Mutating a minibinder against a Rhizophagus HSP20-like chaperone

The target was an HSP20-like chaperone from Rhizophagus, possibly just one domain of the full protein. The site centred on its N-terminal helix, which is rich in phenylalanine and bordered by charged residues, and on the loop that follows. All structures and binding changes described here were predicted by a computational model rather than observed.

Target sequence: MNFDDSFRRMRRTFDDFFNDRCYRKPAIDVYNKSDEYVLHADVPGIQKSDVNVELVGDNNLVIEGEFKPYKGFDRNNLLVNERDCGKFRREIFLSCDLQVDKMSAVIENGILEVRLPKAQRTSSTGRKIEIN

Starting minibinder, 94 residues: SLQVGDVIKGKDGEPYVVFRDPNGEIVYVKAKDALEYAKKYPGVKENIAKMLVFLVAYKYNWSLSPKQVKELVELLKQFSEEELAAYYEELANQ

Here is the predicted structure of the unmutated complex.
């Protein structure tokens, strides 16, 4: 049985659905080091001004932006279409408490690096207990 | 019943389908072997459609909500079980 037509129709069904409704999911690595988390994300063609990196609540790291055609090329004469285009988003839960004010992010060579220092647990200051 | 939960990258670099079996246990099956595994359970067409949705999302870097999974599975009902299985195998063996 020849499935070429059905494969083409199924691929179009997926492409139409995803491009209309969904976020791209850039690949990530997360390193859980003793004093910090380090995240690396593949974000080719993304500059610092094109990406939002945010800690939502205390523990959800959100990375979002948009992959655009290089130099604004339109789809005319597009013979092969394999590059990711469209909005992207990752949300990553990090279980340890974080020093949000010391979070940093850098983009170099199409890789986003986010460093999230873990909070150190200070010695508890004792709660005075009254003895009556 | 068998539940299809996701496709993830294993430590060997290969895609794995995540199932919850009827006993509630989480089962990881290589994507290339997952079709034969899923055929052992009832509801095979819907399970293949879900496996295909997650495999395509994995291969082409798309995020899906549970609502979006349901919507896309509904759209895939227009295709036969045989067509869905063939496309799944095409993608799983790349």
């Amino acid at each position: 049985m020849n499935f070429d037509d059905s494969f083409r129709r199924m691929r179009r069904t997926f492409d139409d659905f995803f491009n209309d409704r969904c976020y791209r999911k850039p690949a990530i690595d997360v390193y859980n080091k003793s004093d910090e988390y380090v995240l690396h994300a593949d974000v080719p063609g993304i500059q610092k001004s094109d990406v939002n990196v945010e800690l939502v609540g205390d523990n959800n790291l959100v990375i979002e932006g948009e992959f655009k055609p290089y130099k604004g090329f339109d789809r005319n004469n597009l013979l092969v279409n394999e590059r990711d285009c469209g909005k992207f988003r990752r949300e990553i839960f990090l279980s340890c408490d974080l020093q949000v004010d010391k979070m940093s992010a850098v983009i170099e060579n199409g890789i986003l690096e986010v460093r999230l220092p873990k909070a150190q647990r200070t010695s508890s200051t004792g709660r005075k207990i009254e003895i009556n | 019943s068998l539940q299809v939960g996701d496709v993830i990258k294993g430590k060997d670099g290969e895609p794995y389908v995540v199932f919850r079996d009827p006993n509630g246990e989480i089962v990881y099956v290589k994507a290339k072997d997952a079709l034969e595994y899923a055929k052992k359970y009832p509801g095979v067409k819907e399970n293949i459609a879900k496996m295909l949705v997650f495999l395509v999302a994995y291969k082409y870097n798309w995020s899906l909500s549970p609502k979006q999974v349901k919507e896309l599975v509904e759209l895939l009902k227009q295709f036969s079980e045989e067509e869905l299985a063939a496309y799944y195998e095409e993608l799983a063996n790349q």

Each variant was made from the best design at the time, the current lead, and compared with it. The starting design was the first lead, and all mutations were on the binder.

Introducing Y60R gave much looser predicted binding. Y60, in the binder's second helix, had packed against target R11 and hydrogen bonded to it, while its backbone bonded to target R24. Arginine replaced these with a salt bridge to target D15, and the neighbouring binder loop lost contacts with target Y23, R24 and K25. The salt bridge apparently could not repay those losses.

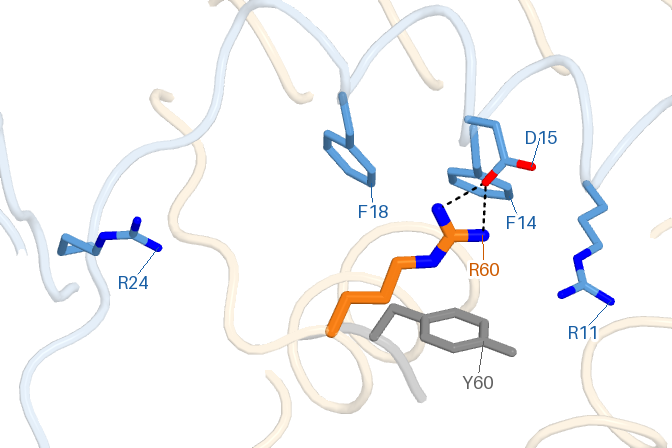
Y60R near target R11, D15 and R24, with the old side chain gray, the new one orange and target residues blue. The close-ups each come from a single predicted structure, whose polar contacts are dashed; the text follows the consensus of the predictions, so the two can differ.

With W62F, predicted binding weakened. W62, in the loop after the binder's second helix, had covered target F18, N19, C22, Y23 and R24. The smaller ring kept only F18 and C22, and binder Y60 lost its hold on target R11 and R24. In this design, tryptophan may have supported the surrounding contacts.

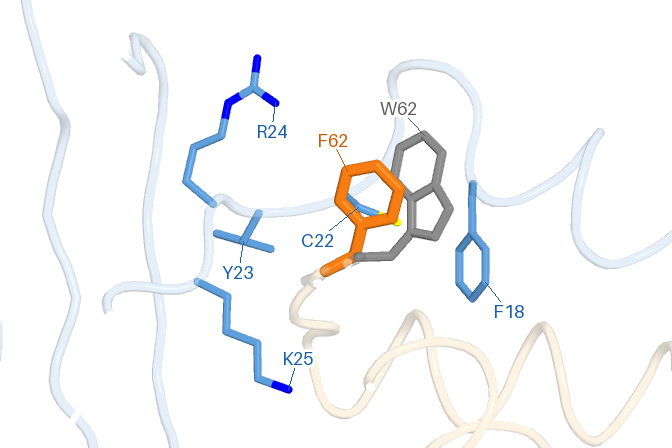
W62F beside target F18, C22, Y23 and R24, with the old binder laid onto the new pose.

L52A took predicted binding down relative to the current lead. From the binder's second helix, leucine had packed against target F14, which alanine scarcely reached. Binder Y60 and N61 also lost contacts. A methyl group was probably too short to cover the aromatic ring.

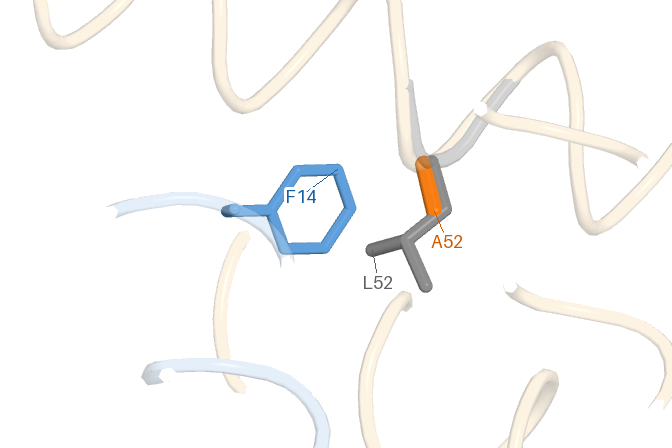
L52A beside target F14, with the old binder laid onto the new pose.

In the F79M variant, the modelled interaction was far weaker than in the current lead. F79, in the loop between the binder's third and fourth helices, had rested against target R9 and M10. The variant could not be placed on the target with confidence, so there were no reliable new contacts to explain the drop.

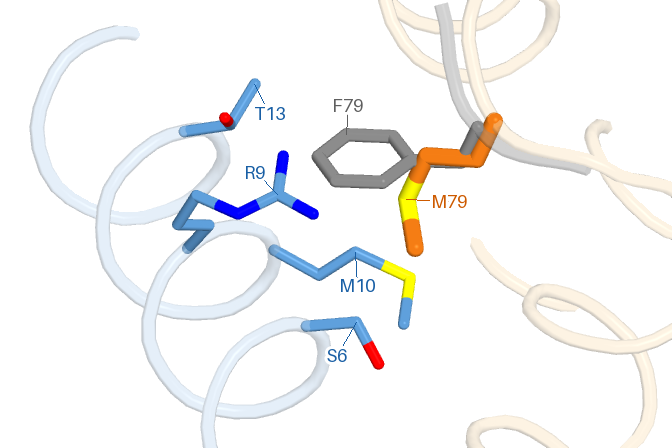
F79M near target R9 and M10, with the variant laid onto the earlier design's pose.

Introducing Y87D loosened predicted binding greatly. Y87, in the binder's fourth helix, had packed against target F7, M10 and F14. Aspartate still touched F7 and M10 and hydrogen bonded to target S6 and the F7 backbone, but it missed F14. A short, charged side chain was probably a poor substitute for a ring on this hydrophobic surface.

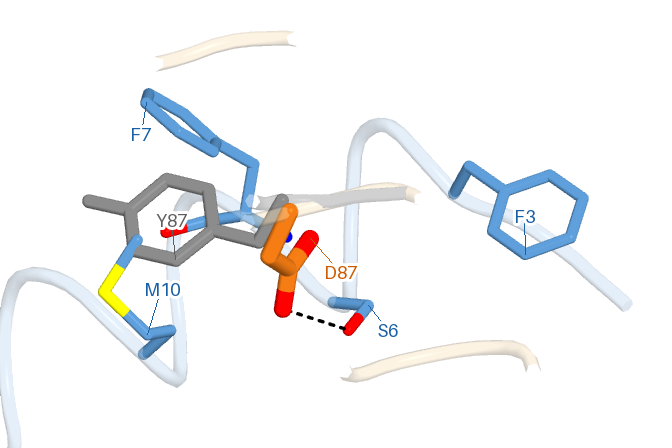
Y87D near target S6, F7 and M10, with the old binder laid onto the new pose.

With Y60K, predicted binding weakened sharply. Lysine gave up the tyrosine's contacts with target R11 and R24 and only grazed target D15. Binder N61 lost its backbone bond to target K25, and binder W62 left target C22 and Y23. As with arginine, removing a well-engaged tyrosine seemed to unsettle the adjoining loop.

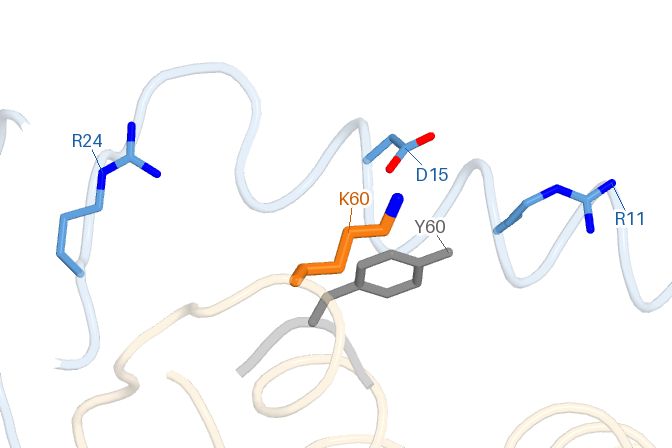
Y60K near target R11, D15 and R24.

Y87M brought predicted binding far below that of the current lead. Methionine packed against target F7, M10 and R11 but did not reach F14, and binder V56 lost target F18. Since both a charged and a nonpolar replacement fared badly, the position probably needed the breadth and reach of the tyrosine ring.

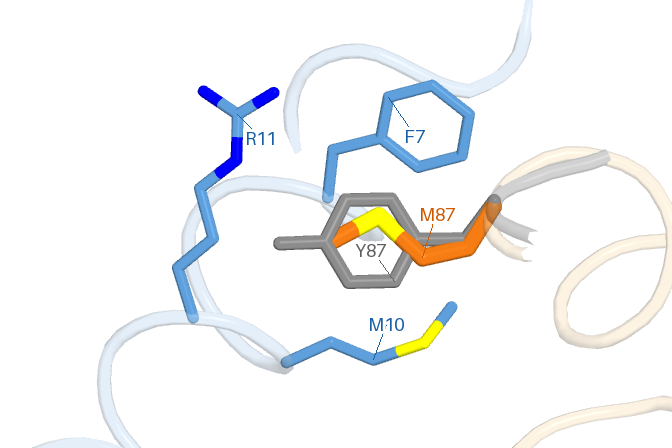
Y87M near target F7, M10 and R11, with the old binder laid onto the new pose.

In the L72Y variant, the computed interaction was much weaker than in the current lead. L72, in the binder's third helix, had sat among target F14, F17 and F18. Tyrosine may have been too bulky for that space, but the variant's placement was too uncertain to confirm this.

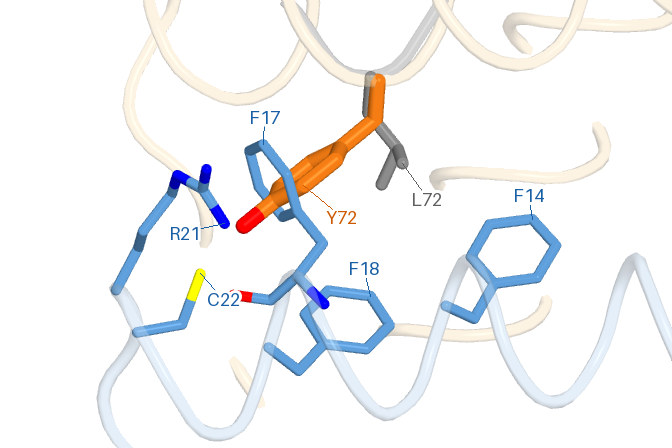
L72Y among target F14, F17 and F18, with the variant laid onto the earlier design's pose.

Introducing N61Y gave looser predicted binding. N61, in the loop after the binder's second helix, had made a backbone hydrogen bond with target K25 and a hydrogen bond to target D84. Tyrosine kept the backbone bond and packed against K25, but lost D84. The added packing evidently did not replace the polar contact.

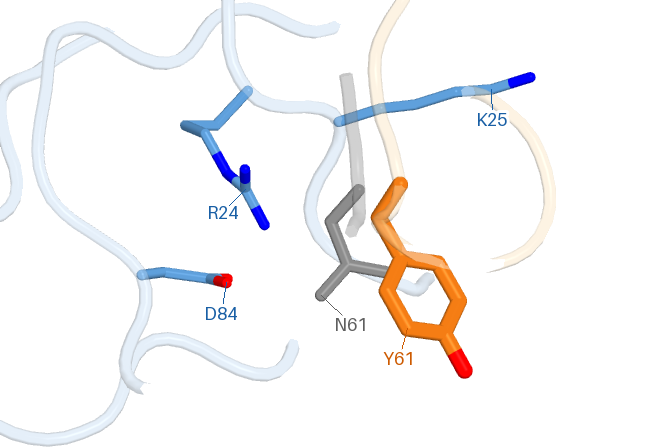
N61Y near target K25 and D84.

With L84I, predicted binding weakened. This position in the binder's fourth helix only brushed target M10 with either side chain, and binder L76 actually gained packing against M10. The contacts did not explain the result, although isoleucine's beta-branched side chain generally suits a helix less well.

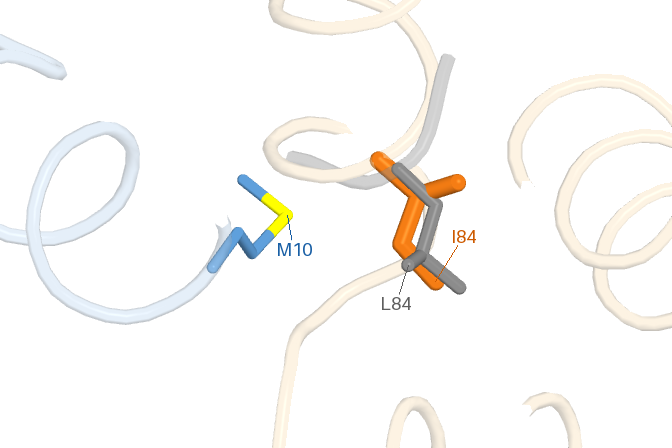
L84I beside target M10.

N61Q lowered predicted binding against the current lead. Glutamine kept the amide group on a longer side chain, yet lost the hydrogen bonds to target K25 and D84, leaving only a faint touch on K25. Both replacements at this position lost D84, suggesting that asparagine's geometry suited the loop as it sat in this design.

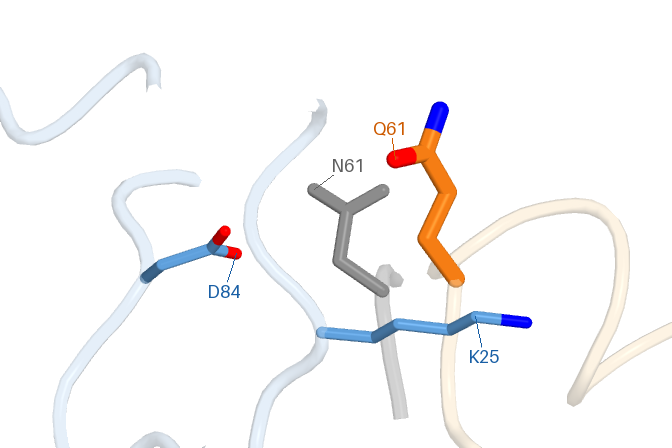
N61Q near target K25 and D84.

In the L64P variant, the modelled interaction was weaker than in the current lead. Proline, in the loop before the binder's third helix, packed against target F18 just as leucine had. However, binder V56 lost F18, and the backbone bonds from binder Y60 and N61 to target R24 and K25 disappeared. Proline's constrained backbone may have reshaped the loop.

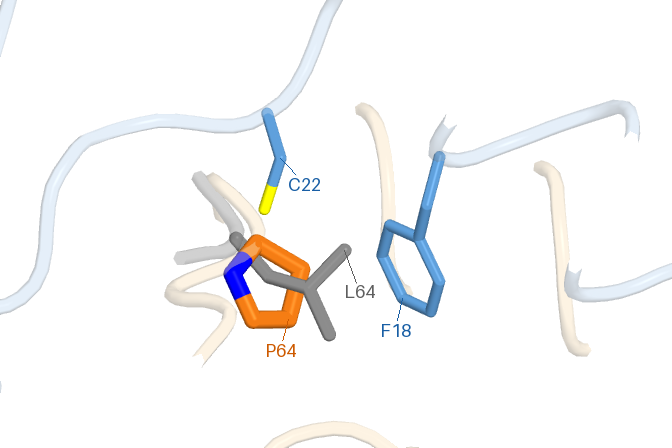
L64P beside target F18 and C22, with the old binder laid onto the new pose.

Introducing G5L gave tighter predicted binding, and this variant became the current lead. Glycine, in the binder's first strand, had made no lasting contact. Leucine packed against F93 on a target strand, probably adding a hydrophobic foothold away from the helix. Binder I26 also gained target S95, and binder N61 and S63 packed against target K25. Meanwhile, binder Y60 lost its contacts with target R24 and its firm hold on R11.

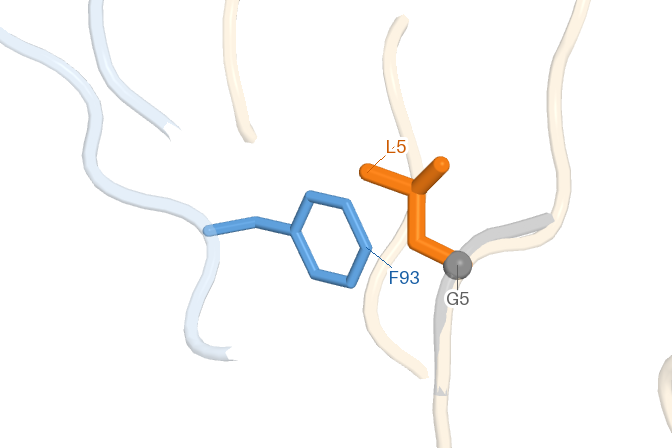
G5L beside target F93, with the old binder laid onto the new pose.

With Y60R added to the G5L lead, predicted binding improved, and G5L+Y60R became the current lead. Y60 had by then been only skimming target R11, D15 and F18. Arginine formed a salt bridge with D15 and packed against F18, with no losses elsewhere. The same salt bridge had formed in the starting design, but at the expense of a well-anchored tyrosine. The likely difference was that little now remained to give up.

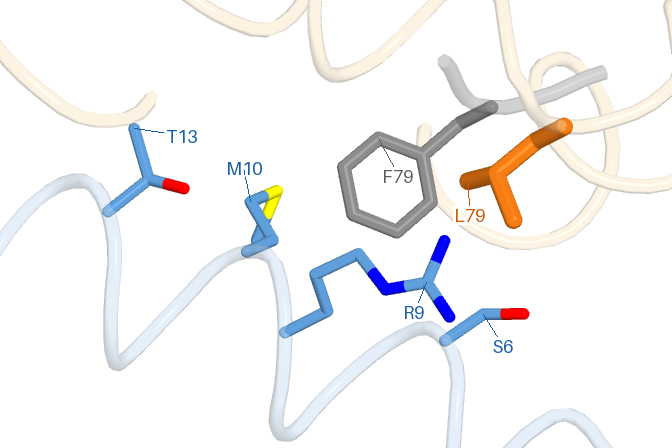
F79L near target S6, R9 and M10.



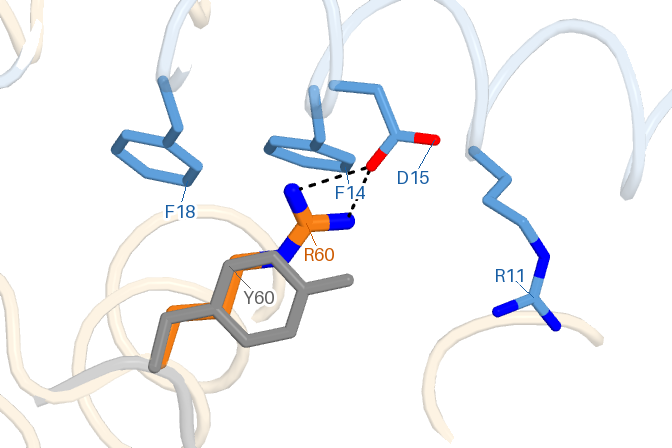
Y60R near target R11, D15 and F18.

W62A left predicted binding about level with the current lead and was not carried forward. In this background, tryptophan touched only target F18 and C22, and alanine kept both. Binder R60 gained packing against target D15, while binder V53 lost target F14. The large ring seemed to matter less once it no longer spanned the target loop.

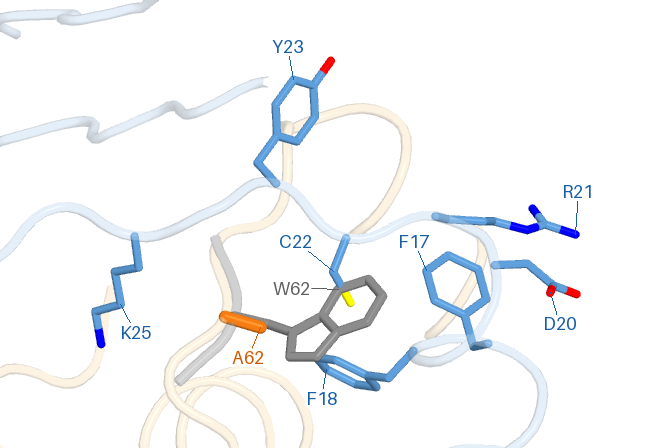
W62A near target F18 and C22.

In the F79M variant of this lead, the modelled interaction was about as strong as before, and the mutation was not kept. Methionine matched phenylalanine's packing against target S6, R9 and M10. Binder L76 gained target M10, and binder L64 lost target F18. Methionine's length may have let it cover the same surface here, though the contacts did not show why it had fared so differently in the starting design.

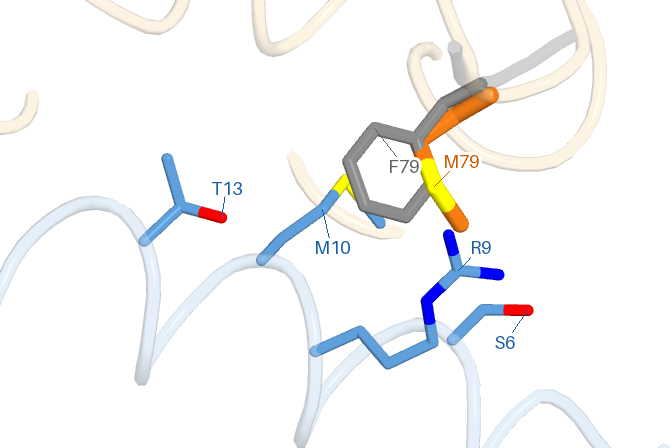
F79M near target S6, R9 and M10.

Introducing L75K left predicted binding steady, and the lead was unchanged. Both side chains packed against target T13 from the binder's third helix. Binder W62 gained target F14 and F17, while binder L64 lost target F18. Lysine's aliphatic stem could plausibly stand in for leucine at this edge of the site, leaving its charge in solvent.

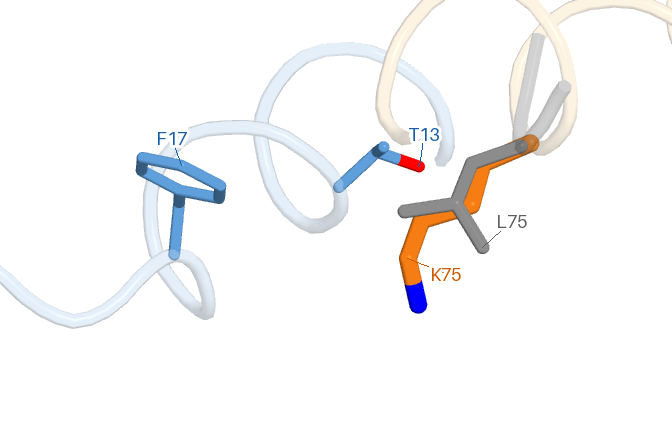
L75K near target T13 and F17.

The best design overall was G5L+Y60R, with a confidently modelled interface and far better predicted binding than the start.

Final sequence: SLQVLDVIKGKDGEPYVVFRDPNGEIVYVKAKDALEYAKKYPGVKENIAKMLVFLVAYKRNWSLSPKQVKELVELLKQFSEEELAAYYEELANQ

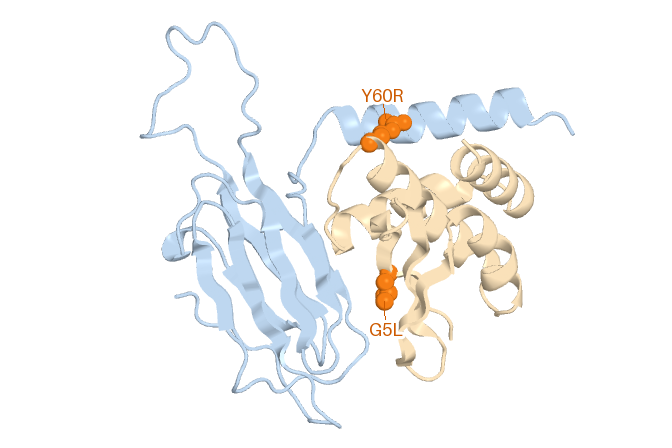
The final complex, with the target pale blue, the binder pale orange and the side chains changed by G5L+Y60R as orange spheres.

The predictions favored a binder that covered the hydrophobic face of the target helix with well-fitted nonpolar side chains. Binder L52, V53, V56, L72 and L76 surrounded target F14, with L72 also reaching F17 and F18, and binder Y87 spanned target F7, M10 and F14. Position 79 did best with phenylalanine, with methionine tolerated only in the later lead. Beyond this core, the predictions favored leucine at binder position 5 against target F93 and, once that was present, arginine at 60 against target D15. In that design, position 62 accepted alanine and position 75 accepted lysine.

The predictions argued against shrinking binder L52, enlarging L72, replacing the ring of Y87, placing leucine at 79, proline at 64 or isoleucine at 84, and disturbing N61 while it bonded to the target. They favored a new salt bridge only where it displaced little, so a mutation's value depended on the contacts already in place.